Engineer: The target is a DUF1330 domain-containing protein from Alphaproteobacteria. The site is largely helical, with charged and polar side chains mixed among alanines and larger hydrophobic residues. An antibody Fv has to cover the nonpolar patches without burying polar groups that lack partners.

The target sequence is: MVVYVVGQARVNEADGFKKYSETVAGLAEKFGGKLIAAGSSEKKVVIEGEQFADGKVVIFQYPSMEAYQEYVASAKYQEGKAHRINSGSLDVCVIPSVD

The starting Fv is: VH: QVQLVQSGPEVKKPGTSMKISCKASGFNFRNGIIQWVRQARGQRLEWIGWIFPVGAKTNYAQKFQERVTITRDMSTSTAYMELSSLRSEDTAVYYCAAQPNPNSFEEYWGQGTLVTVSS VL: DIQMTQSPSSLSASVGDRVTITCRASQSVSIVLNWYQQKPGRAPKLLIYAASYLQSGVPSRFSGSGSGTDFTLTISSLQPEDFATYYCQQGYDTPYTFGQGTKLEIK

Analyst: All structures and binding outcomes here are computed, and none is measured. H: and L: mark the binder's heavy and light chains, numbered sequentially along each, and residues without a prefix belong to the target.

At the start, CDR-H2 lies against Met65, Gln69, Glu70 and Ala73. CDR-H3 hydrogen-bonds to Tyr77 and Lys81, while the light chain covers the stretch from Ala75 to Asn86. Each trial is compared with the working design, the best one so far.

Engineer: Does L:S30T/L:I31P/L:Y53F weaken or strengthen the grip?

Analyst: It is predicted to weaken it. In CDR-L1, L:Thr30 only grazes Glu79, which the serine rested against, and L:Pro31 trades His83 for Glu79 while keeping Ala82. L:Phe53 adds Ile85 to its Asn86 contact, but L:Ala50 loses Ala82 and L:Tyr92 loses Glu79. Proline may reshape the loop, though these mutations cannot be judged separately.

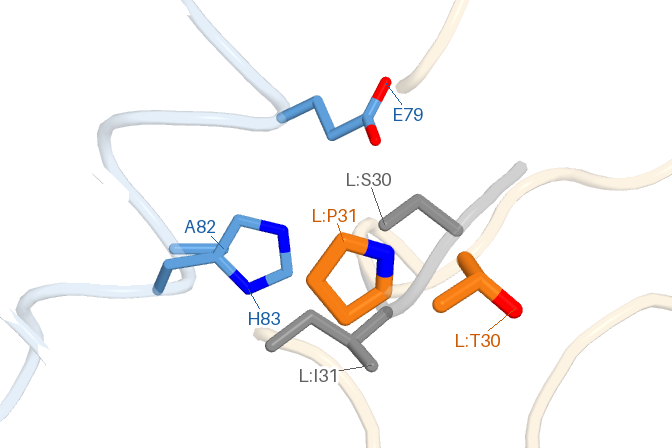
L:I31P and L:S30T beside target Glu79, Ala82 and His83, with old side chains gray, new ones orange and target residues blue. Throughout, dashed lines are the polar contacts of just the one model drawn; the discussion ignores those that don't recur across predictions.

Engineer: Would H:F52Y/L:S30H/L:V32W be preferred over the working design?

Analyst: No, the working design is predicted to bind far better. H:Phe52 sat against Gln69, L:Ser30 against Glu79, and L:Val32 against Gln78 and Glu79. All three grow, and crowding is plausible, especially from tryptophan. The variant has no reliable pose, however, so its contacts cannot tell us why.

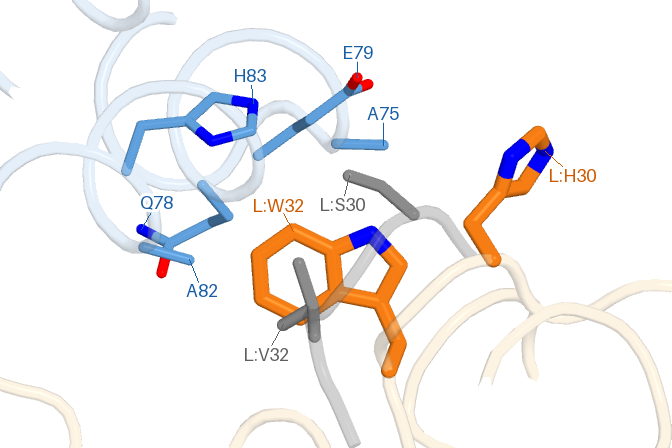
L:V32W and L:S30H near target Gln78, Glu79 and Ala82.

Engineer: How does H:G55A rate: helps, hurts or neutral?

Analyst: It hurts predicted binding. The alanine leans on Glu66, which glycine hardly reached, but neighbouring H:Val54 loses its backbone hydrogen bond to Gln69. Glycine allows backbone angles that other residues disfavor, so the added methyl may push CDR-H2 out of its bonding geometry.

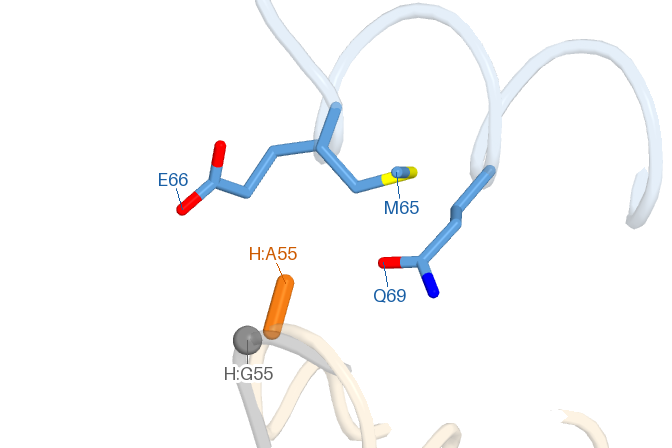
H:G55A with target Met65, Glu66 and Gln69.

Engineer: Should L:I31K count as a gain-of-binding variant?

Analyst: No, predicted binding is about the same, and the working design stands. Isoleucine lay against Ala82 and His83, whereas lysine just brushes Ala82, and L:Ala50 slips off Ala82 too. These edge contacts apparently contribute little.

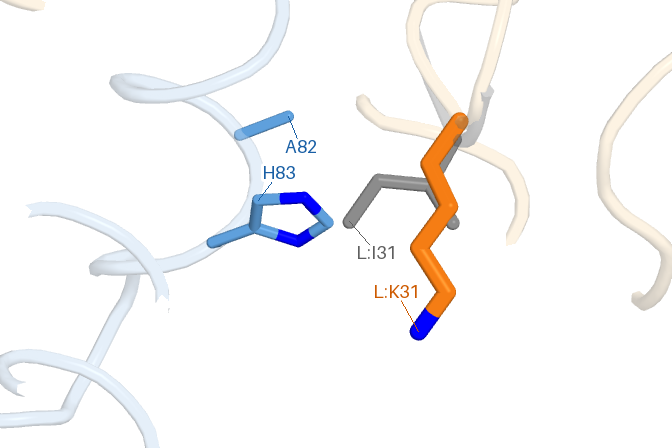
L:I31K beside target Ala82 and His83.

Engineer: Does H:K57R/H:F105W/L:I31E reduce binding?

Analyst: Yes, it is expected to. H:Arg57 keeps the lysine's salt bridge to Glu70 while shifting from Gln69 to Glu66. H:Trp105 meets the same Lys81, Ala82 and Ile85 as phenylalanine, so its bulk finds no new partner. L:Glu31 scarcely reaches Ala82 and His83, L:Ala50 leaves Ala82, and L:Tyr53 leaves Asn86. Similar losses around Ala82 were tolerated with L:I31K, so they are unlikely to be the whole explanation.

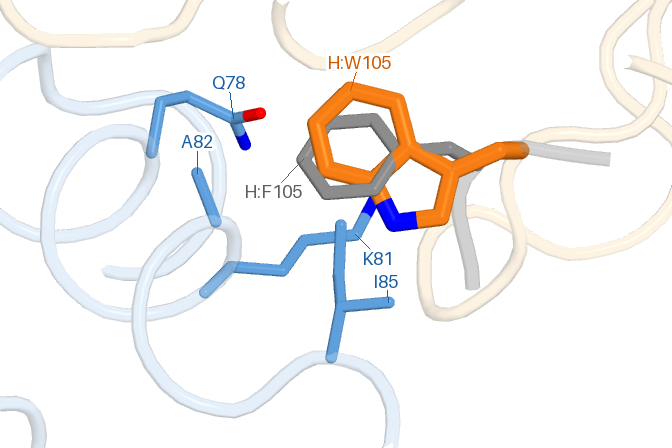
H:F105W among target Gln78, Lys81, Ala82 and Ile85.

Engineer: Is the grip weaker or stronger with H:V54M/H:P102D/L:Y96M?

Analyst: Much weaker, by prediction, with no trustworthy pose. H:Val54 touched Met65 and bonded to Gln69 through its backbone, H:Pro102 made a backbone hydrogen bond to Lys81, and L:Tyr96 only skimmed Ala73. The mutations could disturb loop shape or put a charge somewhere unfavorable, but none can be singled out.

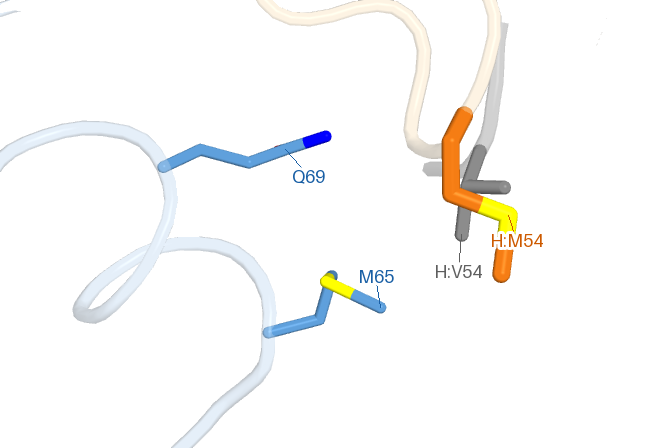
H:V54M next to target Met65 and Gln69.

Engineer: Would you choose H:K57L/L:Y53H/L:G91S over the working design?

Analyst: Yes, it is predicted to bind better, and all three mutations carry forward. H:Leu57 gives up the Glu70 salt bridge and rests on Glu66 and Gln69. L:His53 sits on Ile85 where tyrosine sat on Asn86, and L:Ser91, like glycine, barely reaches Gln78. H:Phe52 also gains Ala73.

Exposed salt bridges often yield little, because both charges must shed water, and leucine can use the nonpolar stems of polar side chains instead. That may apply here, but the credit belongs to the set.

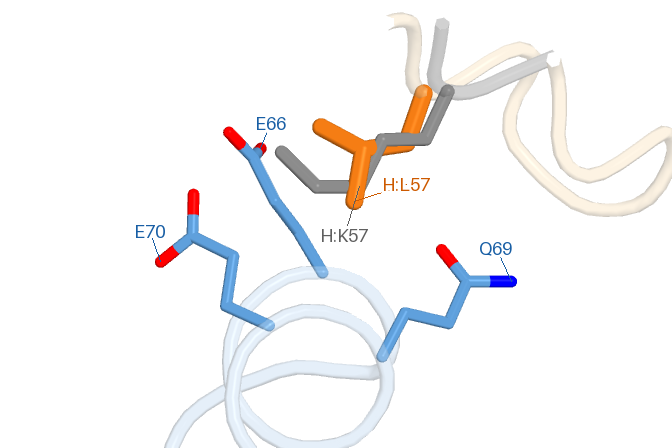
H:K57L with target Glu66, Gln69 and Glu70.

Engineer: Is H:F105V helpful, harmful or neutral?

Analyst: Neutral in the prediction, so phenylalanine stays. Its ring touched Lys81, Ala82 and Ile85, while valine makes no lasting contact, and H:Ser104 loses its backbone hydrogen bond to Lys81. The contacts do not explain why this costs so little, but the ring is evidently dispensable in this design.

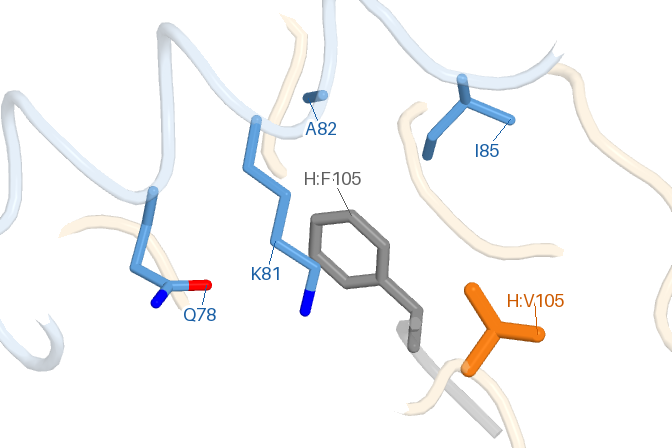
H:F105V near target Lys81, Ala82 and Ile85.

Engineer: Is H:P102Y a gain-of-binding variant?

Analyst: Yes, it gains predicted binding and becomes the working design. Proline offered a backbone hydrogen bond to Lys81. Tyrosine instead reaches from CDR-H3 to Met65, Tyr68, Gln69 and Val72, and hydrogen-bonds to Gln69. Next door, H:Asn103 settles against Tyr77 and Lys81, although H:Leu57 loses Gln69. Tyrosine seems to suit this patch because its ring covers hydrophobic surface while its hydroxyl can pair with an amide.

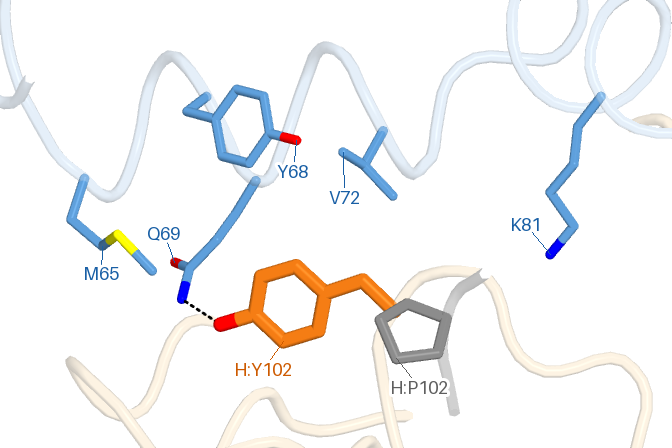
H:P102Y with target Met65, Tyr68, Gln69, Val72 and Lys81.

Engineer: Is binding reduced by H:F52L/L:I31W/L:Y92D?

Analyst: Yes, predicted binding falls sharply, and no dependable pose emerges. H:Phe52 had covered Gln69 and Ala73, L:Ile31 Ala82 and His83, and L:Tyr92 Ala75. Removing those rings, adding bulk in CDR-L1 and placing an acid near Glu79 could each contribute, but that is conjecture.

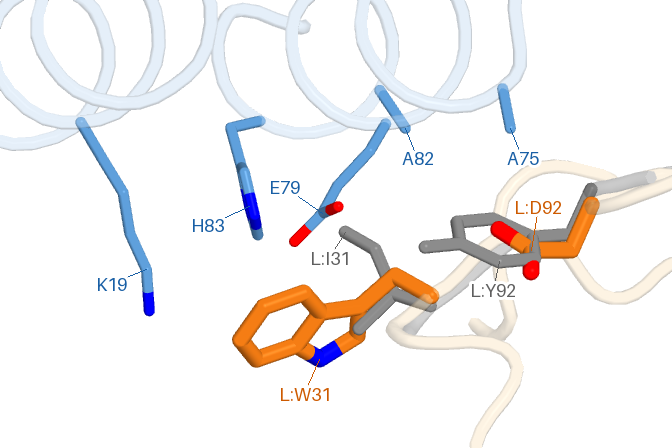
L:I31W and L:Y92D laid onto the earlier design's pose, near target Ala75, Glu79, Ala82 and His83.

Engineer: Does H:Y102F loosen or tighten the grip?

Analyst: It is predicted to loosen it. Phenylalanine still lies against Met65, Tyr68, Gln69 and Val72, but the hydrogen bond to Gln69 is gone. Only the hydroxyl differs, which suggests that this bond adds something the ring cannot supply.

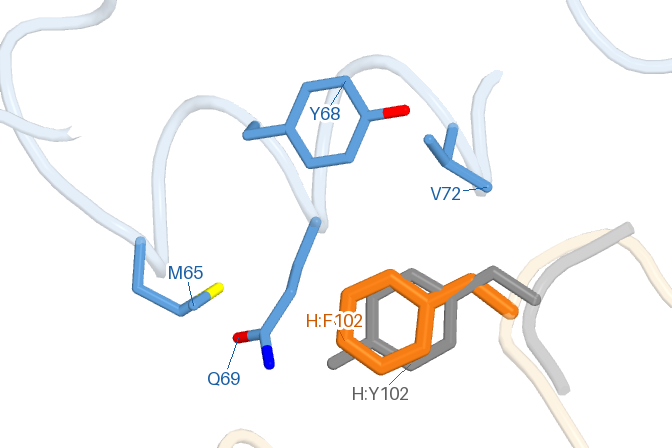
H:Y102F against target Met65, Tyr68, Gln69 and Val72.

Engineer: Is H:Y102G/L:Y49H/L:Y92F preferable to the working design?

Analyst: No, its modelled binding is far worse. H:Gly102 abandons the patch the tyrosine covered and merely grazes Lys81. In the framework, L:His49 nearly loses Ile85, while L:Phe92 keeps Ala75 and adds Glu79. L:His53 gains a hydrogen bond to Asn86, but H:Asn103 fits less closely against Tyr77 and L:Val32 leaves Gln78. Given the trials that changed H:102 alone, losing that tyrosine is the likeliest cause, though it is not isolated here.

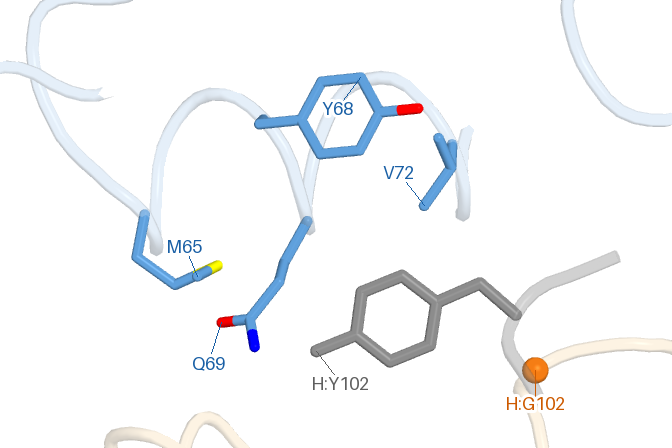
H:Y102G with target Met65, Tyr68, Gln69 and Val72.

Engineer: How would you rate H:F52L/H:V54I/L:Y92S?

Analyst: It hurts predicted binding badly. H:Leu52 keeps Gln69 but loses Ala73, and L:Ser92 hardly reaches Ala75. H:Ile54 preserves the valine's Met65 contact and backbone bond to Gln69. H:Tyr102 comes off Met65, and H:Asn103 leaves Tyr77 to hydrogen-bond with Arg84 and the Leu90 backbone. The smaller side chains may let the interface shift, and the new bonds do not appear to compensate.

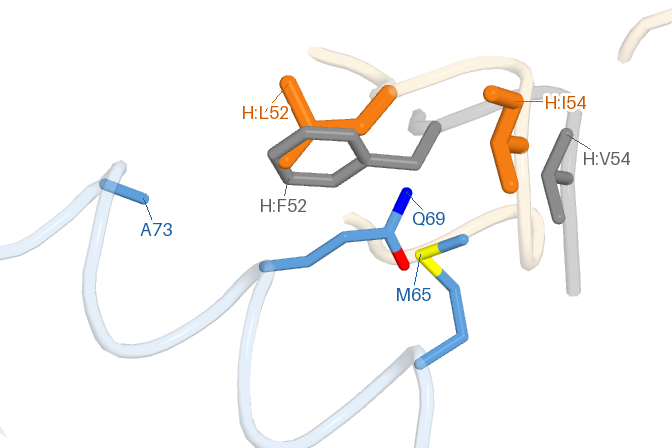
H:V54I and H:F52L beside target Met65, Gln69 and Ala73.

Engineer: Does H:F52L/H:F105I/L:S91T qualify as a gain of binding?

Analyst: No, it is predicted to lose heavily. H:Leu52 again misses Ala73, H:Ile105 keeps Ile85 but drops Lys81, and L:Thr91 stays as marginal to Gln78 as serine was. Hydrogen bonds appear from H:Asn103 to Arg84 and from L:His53 to Asn86, while H:Asn103 eases away from Tyr77 and L:Val32 leaves Gln78.

Every variant that replaces H:Phe52 has fared far worse, so its ring probably matters. It has never been changed alone, however.

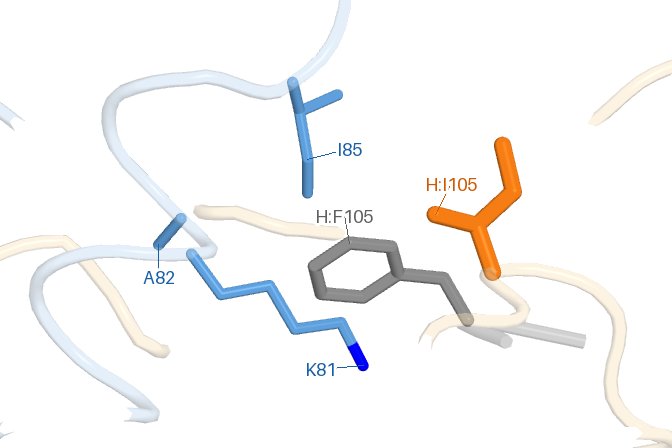
H:F105I beside target Lys81, Ala82 and Ile85.

Engineer: Does H:L57Y/L:Y49T/L:Y92R reduce binding?

Analyst: No, predicted binding holds about level, and the working design is kept. H:Tyr57 extends from Glu66 to Gln69 and Glu70, and L:Arg92 keeps Ala75 while forming a salt bridge with Glu79. L:Thr49 almost loses Ile85, which L:Ala50 picks up, and L:His53 bonds to Asn86. Meanwhile, L:Ser30 loses its hydrogen bond to Glu79, and H:Asn103 sits less snugly against Tyr77 and Lys81. Gains and losses may cancel, with arginine simply replacing serine as the polar partner of Glu79.

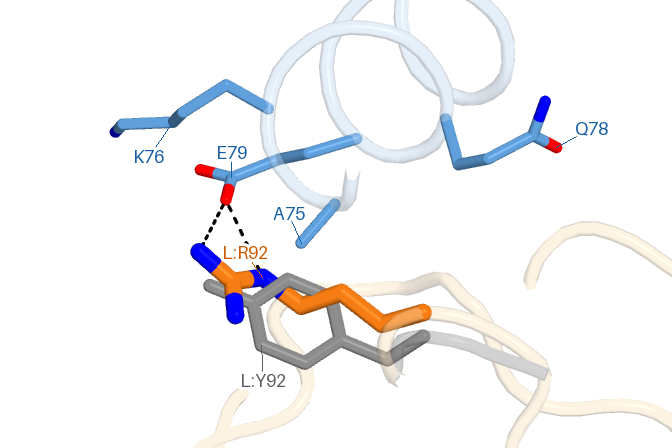
L:Y92R near target Ala75, Gln78 and Glu79.

Engineer: Which design is best overall?

Analyst: The one carrying H:K57L/H:P102Y/L:Y53H/L:G91S. It is predicted to bind far better than the start, and its interface is modelled with confidence.

Its sequence is: VH: QVQLVQSGPEVKKPGTSMKISCKASGFNFRNGIIQWVRQARGQRLEWIGWIFPVGALTNYAQKFQERVTITRDMSTSTAYMELSSLRSEDTAVYYCAAQPNYNSFEEYWGQGTLVTVSS VL: DIQMTQSPSSLSASVGDRVTITCRASQSVSIVLNWYQQKPGRAPKLLIYAASHLQSGVPSRFSGSGSGTDFTLTISSLQPEDFATYYCQQSYDTPYTFGQGTKLEIK

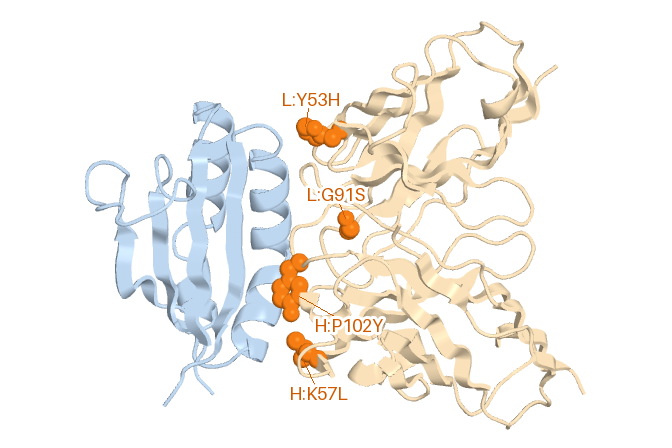
The whole final complex, with the target pale blue, the binder pale orange and side chains that differ from the start as orange spheres.

Engineer: What does this target want from a binder?

Analyst: The predictions most clearly favor tyrosine at H:102, with its ring over Met65, Tyr68 and Val72 and its hydroxyl available to Gln69. They favor glycine at H:55, apparently to preserve the backbone bond from H:Val54 to Gln69. Less directly, they support phenylalanine at H:52 spanning Gln69 and Ala73, alongside H:Trp50, and H:Asn103 held against Tyr77 and Lys81.

On the light chain, the best design uses small L:Ser30 and L:Val32 by Gln78 and Glu79, L:Tyr92 on Ala75, and L:Tyr49 and L:His53 on Ile85, though none is tested alone. There seems to be some freedom at L:31 and H:105, and H:57 need not be charged.

The predictions argue against removing the H:102 hydroxyl or giving H:55 a methyl and, more tentatively, against replacing H:Phe52 or putting tryptophan in CDR-L1. An extra salt bridge or hydrogen bond at the edge does not by itself signal better predicted binding.